Interviewer: The target is a PadR family transcriptional regulator from Bacteroidota, possibly just one domain of it: MRRTFLGEFEELVLLTVAILGKNAYAVTVTQELENKTGRLVGFSSVHTTLQRLEEKSYLTSVMGGATAEHGGRRKRFFVVTALGQKH

The starting nanobody, numbered sequentially along its chain, is: EVQLVESGGGLVQAGGFLRLSCELRGSTFSRSISAWFRQAPGKEREFVAGMLSVKLYGEFVKGRFTISRDNAKSTVYLQMSSLKPEDTAIYFCARIDLSSSSLNPGASLYWGRGTQVTVSS

This is the structural model for those sequences.
Amino acid sequence: MRRTFLGEFEELVLLTVAILGKNAYAVTVTQELENKTGRLVGFSSVHTTLQRLEEKSYLTSVMGGATAEHGGRRKRFFVVTALGQKH
Amino acid sequence: EVQLVESGGGLVQAGGFLRLSCELRGSTFSRSISAWFRQAPGKEREFVAGMLSVKLYGEFVKGRFTISRDNAKSTVYLQMSSLKPEDTAIYFCARIDLSSSSLNPGASLYWGRGTQVTVSS
């Protein structure tokens, strides 16, 4: 596999962030990916992959408001890097 | 300027067939994720199909739609069969450009303007 290509799981996670738009963080990405694929993927695998995609500049993130899903802690929202983005 | 142009929508009877097309204009991508989404009135946008190395479908598709691409034409297709009235929606294509360049060092997400699909009973 060439180093400039994403692995299949990374590609699926990146697509899932795009599906979720403004509501993409580790919990919602995990839930959505499981819903779309029918696969059990695990939160920790998704979390690691989101970090890796951000390190590779495929994603950016910001801290947002807390939710009960995270025990009141702030959550990190991810978006596909916006260079050249049109909508 | 990069543009995604959908075509092939229209009015069709239940049980019918349509093929949607999404042409990439204004650039080339060496590698990209291609996807289709849809949005019915009063509903949220939902995933229909996507591909890069493998194909992925929304659960409601149940084998009725096929995503494919023709790289020579920079075009992605959605072949729709056994259409139902609940498939009525605006269908949008999307591309995530995975090419590395000085202008786009990571990924970039592009959306088309959509094409209407209406399935009559």

Designer: None of these binders has been made or tested, so every structure and binding effect is a prediction.

Interviewer: What does the first step, Ser108 to Leu in the nanobody's CDR3, do?

Designer: It is predicted to be neutral. The starting design has no reliable placement on the target. Leu108 settles against the target's Ala82 and Leu83, but this brings no clear gain, so the start remains the parent sequence.

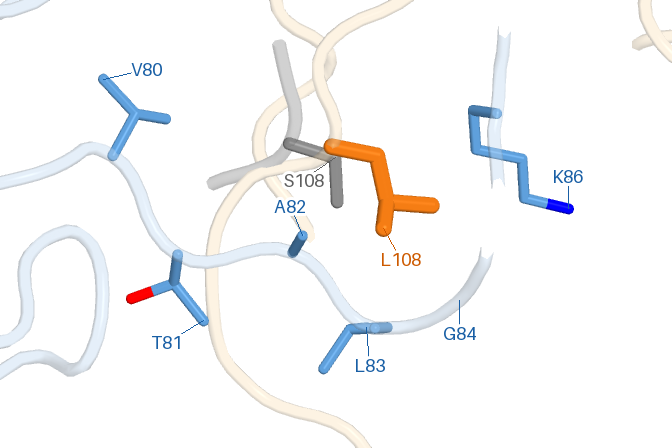
Ser108 to Leu near target Ala82 and Leu83, with the old side chain gray, the new one orange and target residues blue. Each close-up shows one of several predicted models, with close polar atoms joined by dashes; a bond that most other predictions lack is treated as absent in the text.

Interviewer: What about Ser53 to Arg with Val54 to Ser, in CDR2?

Designer: The pair is predicted to improve binding and becomes the parent sequence. The nanobody now has a defined position. Arg53 lies along target Phe5 and Gly7 and hydrogen-bonds to the Leu6 backbone, while Ser54 hydrogen-bonds to target Glu8. Hydrogen-bond donors plausibly suit this loop and the acidic helix after it, though neither mutation can be credited alone.

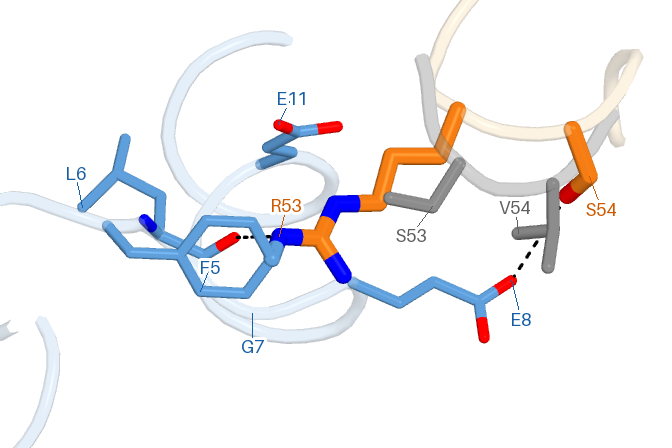
Ser53 to Arg and Val54 to Ser, with target Phe5, Leu6, Gly7, Glu8 and Glu11.

Interviewer: And Tyr57 to Arg, also in CDR2?

Designer: The calculation favors it, and it is carried forward. Tyr57 only grazes target Lys36 and Arg57 has no lasting partner, so any benefit seems indirect. Binder Ala107 gains backbone hydrogen bonds to target Thr81 and Ala82, binder Leu52 trades target Leu15 for Glu8, and Arg53 loses its bond to target Leu6.

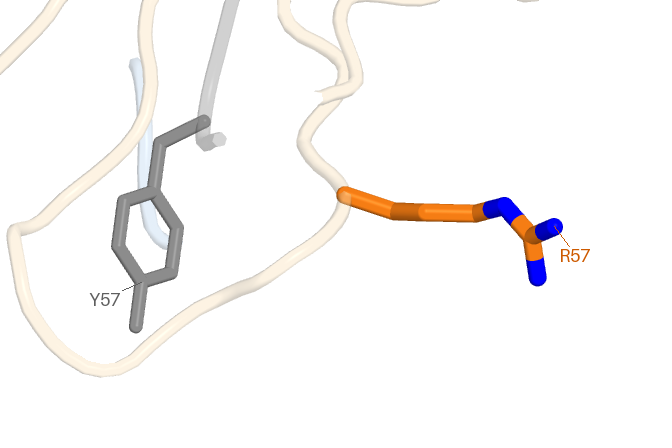
Tyr57 to Arg, with the old binder laid onto the new pose and no target residue close enough to draw.

Interviewer: How does Ser99 to Val in CDR3 fare?

Designer: Predicted binding is essentially unchanged, and the parent sequence stays. A backbone hydrogen bond to target Tyr58 gives way to a glancing contact, while binder Phe60 gains packing on target Lys36 and Thr37. These changes may offset each other.

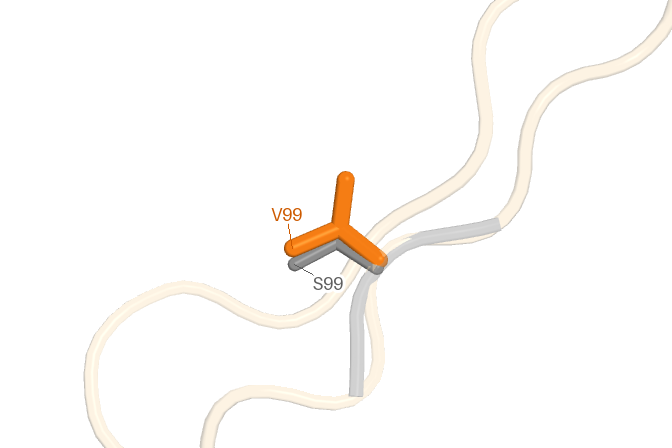
Ser99 to Val, with no target residue close enough to draw.

Interviewer: Suppose Leu52 to Ile in CDR2 joins Leu109 to Tyr and Tyr110 to Trp in CDR3.

Designer: The set is predicted to be neutral and is not kept. Ile52 covers target Glu8, Glu11 and Leu12 just as leucine does. Tyr109 rests on target Val80, which leucine only brushes, and Trp110 takes over tyrosine's contact with target Gly84. The side chains keep their hydrophobic or aromatic character, and contacts elsewhere are both gained and lost.

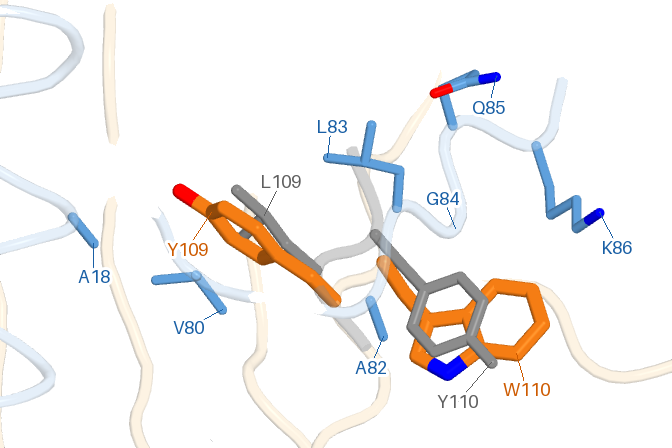
Leu109 to Tyr and Tyr110 to Trp, with target residues including Val80, Ala82 and Gly84.

Interviewer: What happens with Ala107 to Ser and Ser108 to Glu in CDR3?

Designer: They are predicted to weaken binding sharply and are dropped. In the parent sequence, Ala107 sits against target Tyr58 with its backbone bonded to Thr81 and Ala82, and Ser108 skims that same target loop. The variant has no dependable pose. Added polarity and charge may suit this partly hydrophobic patch poorly, but either mutation could be responsible.

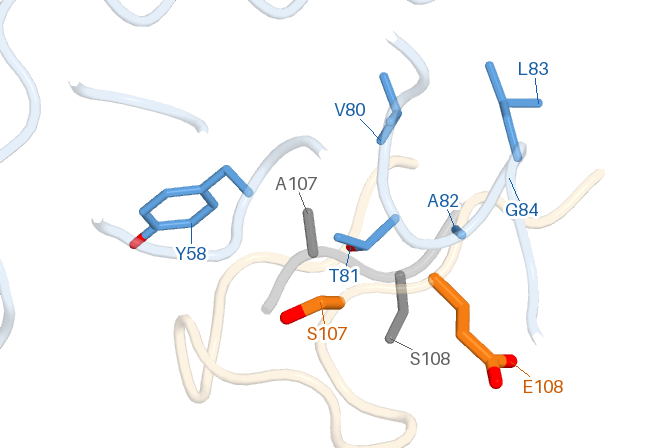
Ala107 to Ser and Ser108 to Glu, with target Tyr58 and Val80 through Gly84.

Interviewer: And Gly50 to Phe in CDR2 with Gly106 to Phe in CDR3?

Designer: That variant is much less likely to bind, by the model, and is set aside. Gly50 lightly meets target Leu15, and Gly106 skirts the region around target Tyr58 and Thr81. With both phenylalanines, no convincing placement emerges. A ring may crowd the interface or disturb the nanobody's own shape at either site.

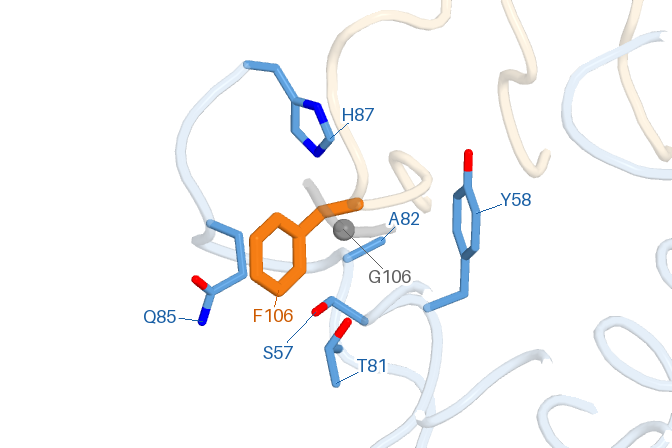
Gly106 to Phe, with target residues including Ser57, Tyr58 and Thr81.

Interviewer: What does Leu52 to Arg do alone?

Designer: It is predicted to be strongly deleterious, so leucine stays. Leu52 nestles against target Glu8, Glu11 and Leu12, whereas the arginine variant cannot be placed with confidence. Nearby glutamates evidently do not guarantee a salt bridge, perhaps because a long, charged side chain cannot fit here.

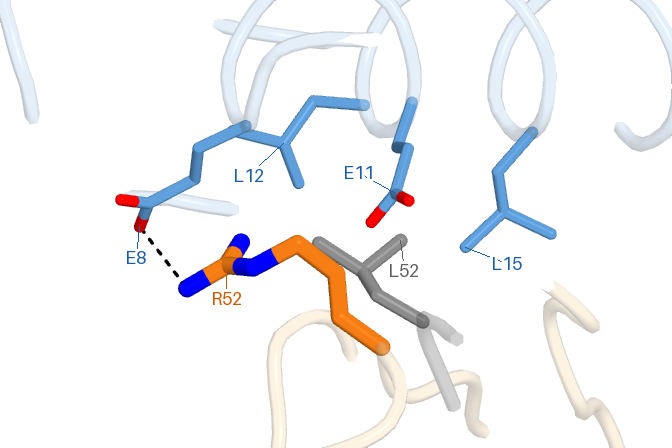
Leu52 to Arg, with target Glu8, Glu11, Leu12 and Leu15.

Interviewer: And Leu52 to Lys?

Designer: The calculation strongly disfavors it too, and it is discarded. Again leucine's packing gives way to an uncertain pose, suggesting that the difficulty lies in length or charge and is not peculiar to arginine.

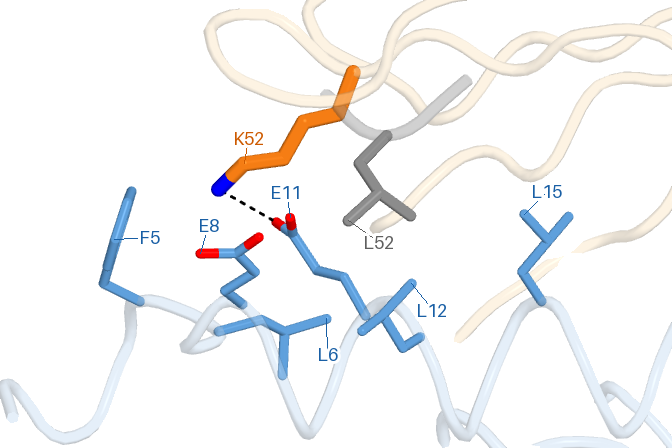
Leu52 to Lys, with target residues including Glu8, Glu11, Leu12 and Leu15.

Interviewer: What if Leu52 to Arg comes with Ile33 to Gly in CDR1 and Tyr110 to Lys?

Designer: This is predicted to impair binding severely and is not kept. No reliable pose remains. Besides the leucine, it removes Ile33 from target Glu11, Leu14 and Leu15, and Tyr110 from target Gly84. Arg52 alone already does comparable predicted damage, so the cost of the other mutations is unknown.

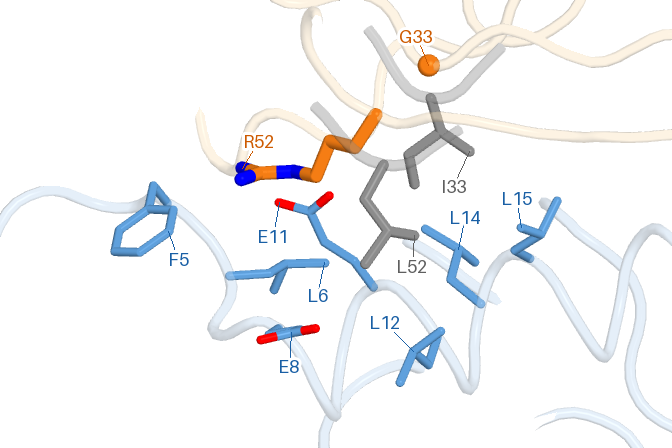
Leu52 to Arg and Ile33 to Gly, laid onto the earlier design's pose, with target residues including Glu11, Leu14 and Leu15.

Interviewer: How about Leu109 to Val with Tyr110 to Trp?

Designer: The pair is predicted to weaken binding, so the parent sequence holds. Val109 meets target Leu83, replacing leucine's light contacts around Val80, but Trp110 fails to keep the contact with target Gly84. The nanobody shifts, and despite some new contacts, its Ile33 leaves target Leu14 and its Phe37 leaves target Ile19. That lost hydrophobic packing may explain the decline.

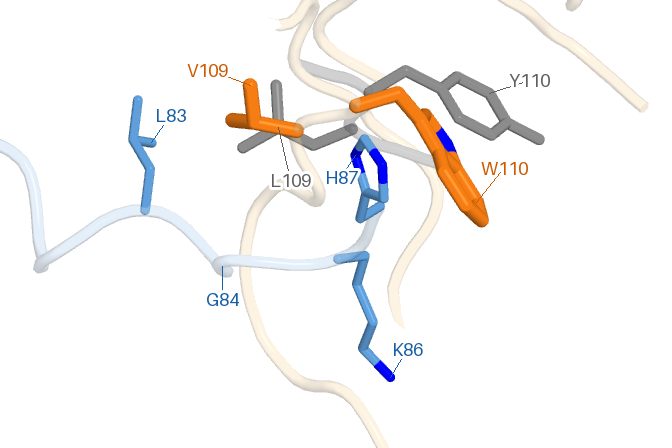
Leu109 to Val and Tyr110 to Trp, with the old binder laid onto the new pose, near target Leu83 and Gly84.

Interviewer: What about Leu52 to Val?

Designer: It is predicted to be neutral and is not adopted. Valine keeps target Glu11 and Leu12 but no longer reaches Glu8, and binder Ala107 loses its bond to target Thr81. A smaller, uncharged side chain seems acceptable here.

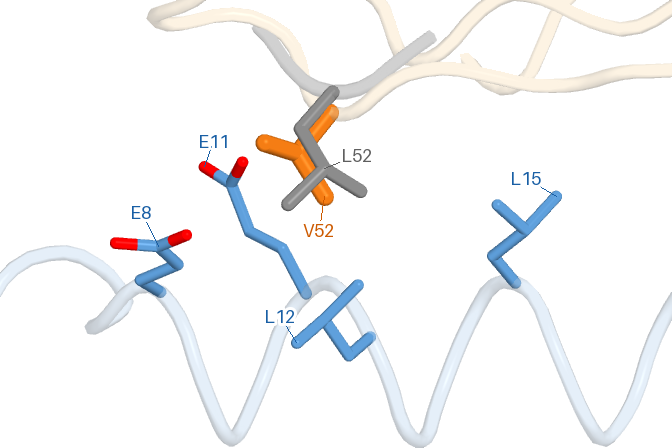
Leu52 to Val, with target Glu8, Glu11, Leu12 and Leu15.

Interviewer: And Leu56 to Ile in CDR2?

Designer: This variant is more likely to bind, by the model, and becomes the parent sequence. Neither side chain holds a steady contact with the target, so the contacts do not explain the gain.

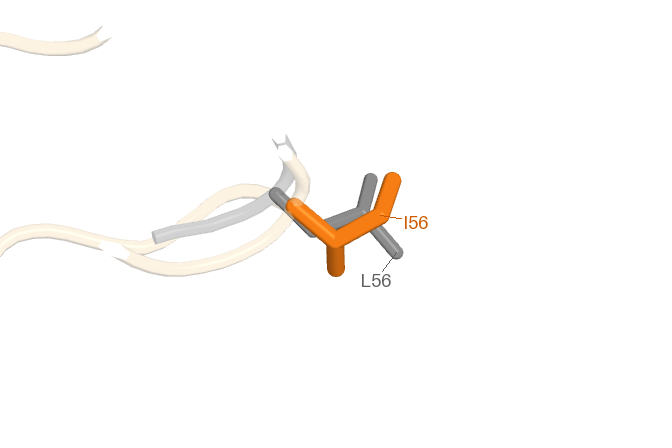
Leu56 to Ile, with no target residue close enough to draw.

Interviewer: What comes of combining Leu52 to Val, Arg53 to Phe and Ser108 to Leu?

Designer: Together they are predicted to be highly deleterious and are dropped. In the current parent sequence, Arg53 forms a salt bridge and a backbone hydrogen bond with target Glu11, and Phe53 merely leans on it. Val52 loses target Glu8, as does the salt bridge from binder Lys55, while Leu108 settles on target Ala82. Val52 and Leu108 are each neutral in earlier backgrounds, which points to losing arginine without proving it.

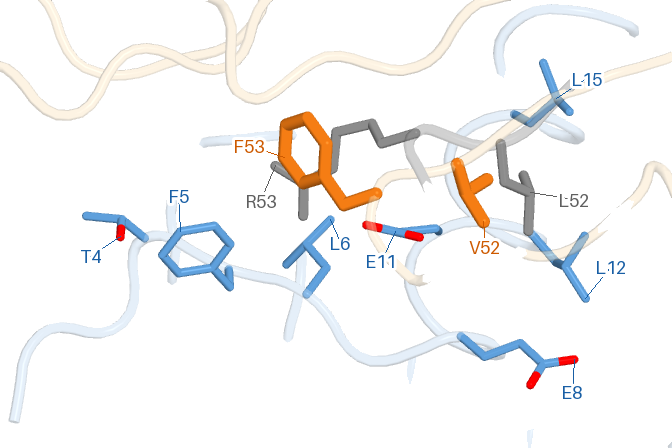
Arg53 to Phe and Leu52 to Val, with target residues including Phe5, Leu6, Glu8 and Glu11.

Interviewer: And Leu52 to Gly, Arg57 to Tyr and Ser108 to Leu?

Designer: This combination is predicted to strengthen binding, and all three are carried forward. Their own contacts are faint: Gly52 gives up leucine's packing and just brushes target Glu11, the restored Tyr57 grazes target Lys36, and Leu108 skims target Thr81. The nanobody shifts, however. Although Lys55 loses its salt bridge to target Glu8, Arg53 regains target Leu6 and Gly7, and Ile56 reaches target Leu15. Glycine may make room for this fit, but its effect is not isolated.

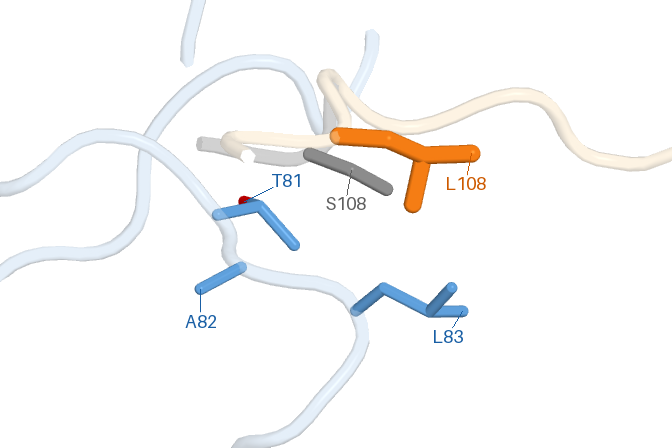
Ser108 to Leu, with target Thr81, Ala82 and Leu83.

Interviewer: What does Gly106 to Leu do?

Designer: The calculation shows no real difference, so glycine stays. Gly106 now has no steady partner, and leucine only flanks target Thr81, Ala82 and Leu83, probably too loosely to matter.

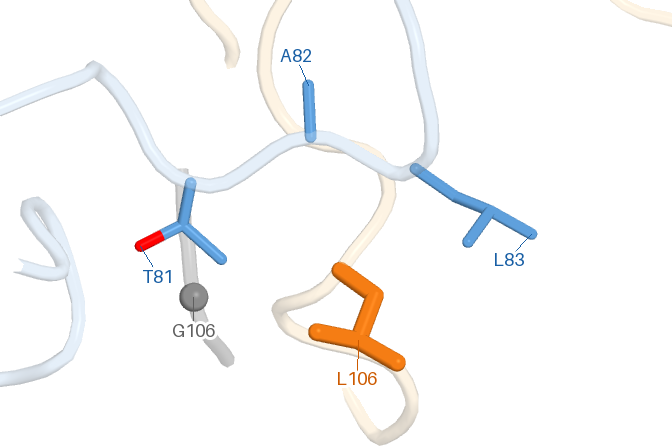
Gly106 to Leu, with the old binder laid onto the new pose, near target Thr81, Ala82 and Leu83.

Interviewer: How do Arg53 to Leu, Tyr57 to Trp and, in CDR3, Leu98 to Tyr fare?

Designer: They are predicted to impair binding greatly and are not kept. Trp57 gains target Leu12 and Leu15, and Tyr98 retains leucine's partners while adding target Leu14 and a hydrogen bond to Glu11. But Leu53 can make neither arginine's salt bridge to Glu11 nor its bond to the target's Leu6 backbone. The pose moves, and Ser54 loses target Glu8. Extra packing apparently cannot replace this polar network, though no single mutation can be blamed.

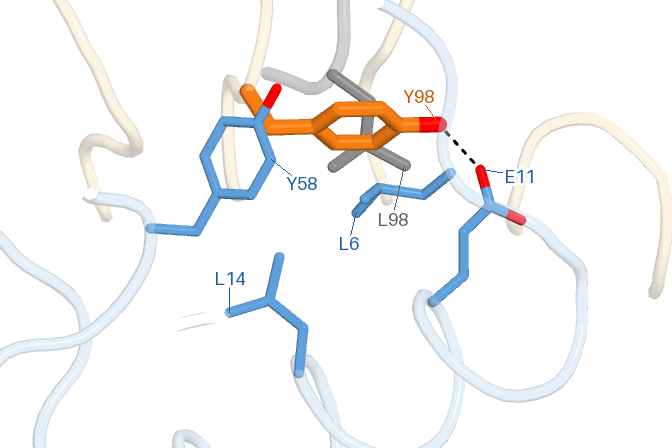
Leu98 to Tyr, with target Leu6, Glu11, Leu14 and Tyr58.

Interviewer: And Ile96 to Thr in CDR3?

Designer: It is strongly disfavored by the calculation, and isoleucine stays. Ile96 fits against target Leu14 and Val80, while the smaller, polar threonine only grazes Val80. Binder Arg53 also loses target Gly7, and binder Leu98 loses target Glu11. This patch seems to need hydrophobic bulk.

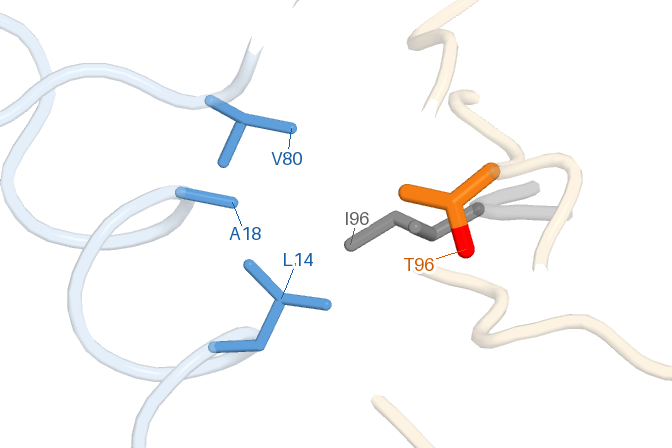
Ile96 to Thr, with target Leu14, Ala18 and Val80.

Interviewer: Which design comes out best overall?

Designer: The one with Gly52, Arg53, Ser54, Ile56 and Leu108, and with Tyr57 restored. It is far more likely to bind than the start, by the model, although its predicted interface is only moderately confident. Its sequence is: EVQLVESGGGLVQAGGFLRLSCELRGSTFSRSISAWFRQAPGKEREFVAGMGRSKIYGEFVKGRFTISRDNAKSTVYLQMSSLKPEDTAIYFCARIDLSSSSLNPGALLYWGRGTQVTVSS

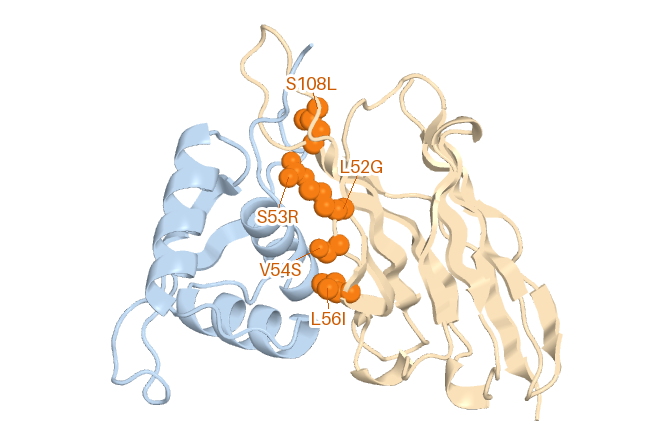
The whole final complex, with the target pale blue, the binder pale orange and side chains that differ from the start as orange spheres.

Interviewer: So what does this target want from a binder?

Designer: The predictions favor a polar anchor beside a hydrophobic surface. Binder Arg31 and Arg53 form salt bridges with target Glu11, Arg53 also bonds to the target's Leu6 backbone, and Ser54 bonds to target Glu8.

Aliphatic side chains carry much of the rest: Ile33 and Ile56 on target Leu15, Ile33 and Ile96 on target Leu14, Ile96 and Leu109 on target Val80, and Leu98 on target Leu6 and Tyr58. Framework Phe37 and Phe47 cover target Ile19. Of these, only Ile96 is probed by a lone mutation after joining the interface.

The predictions argue against arginine or lysine at binder position 52, where uncharged residues from glycine to leucine are tolerated, and against threonine at 96. Less certainly, since the mutations come in groups, they disfavor a hydrophobic replacement for Arg53, paired phenylalanines at 50 and 106, and serine with glutamate at 107 and 108.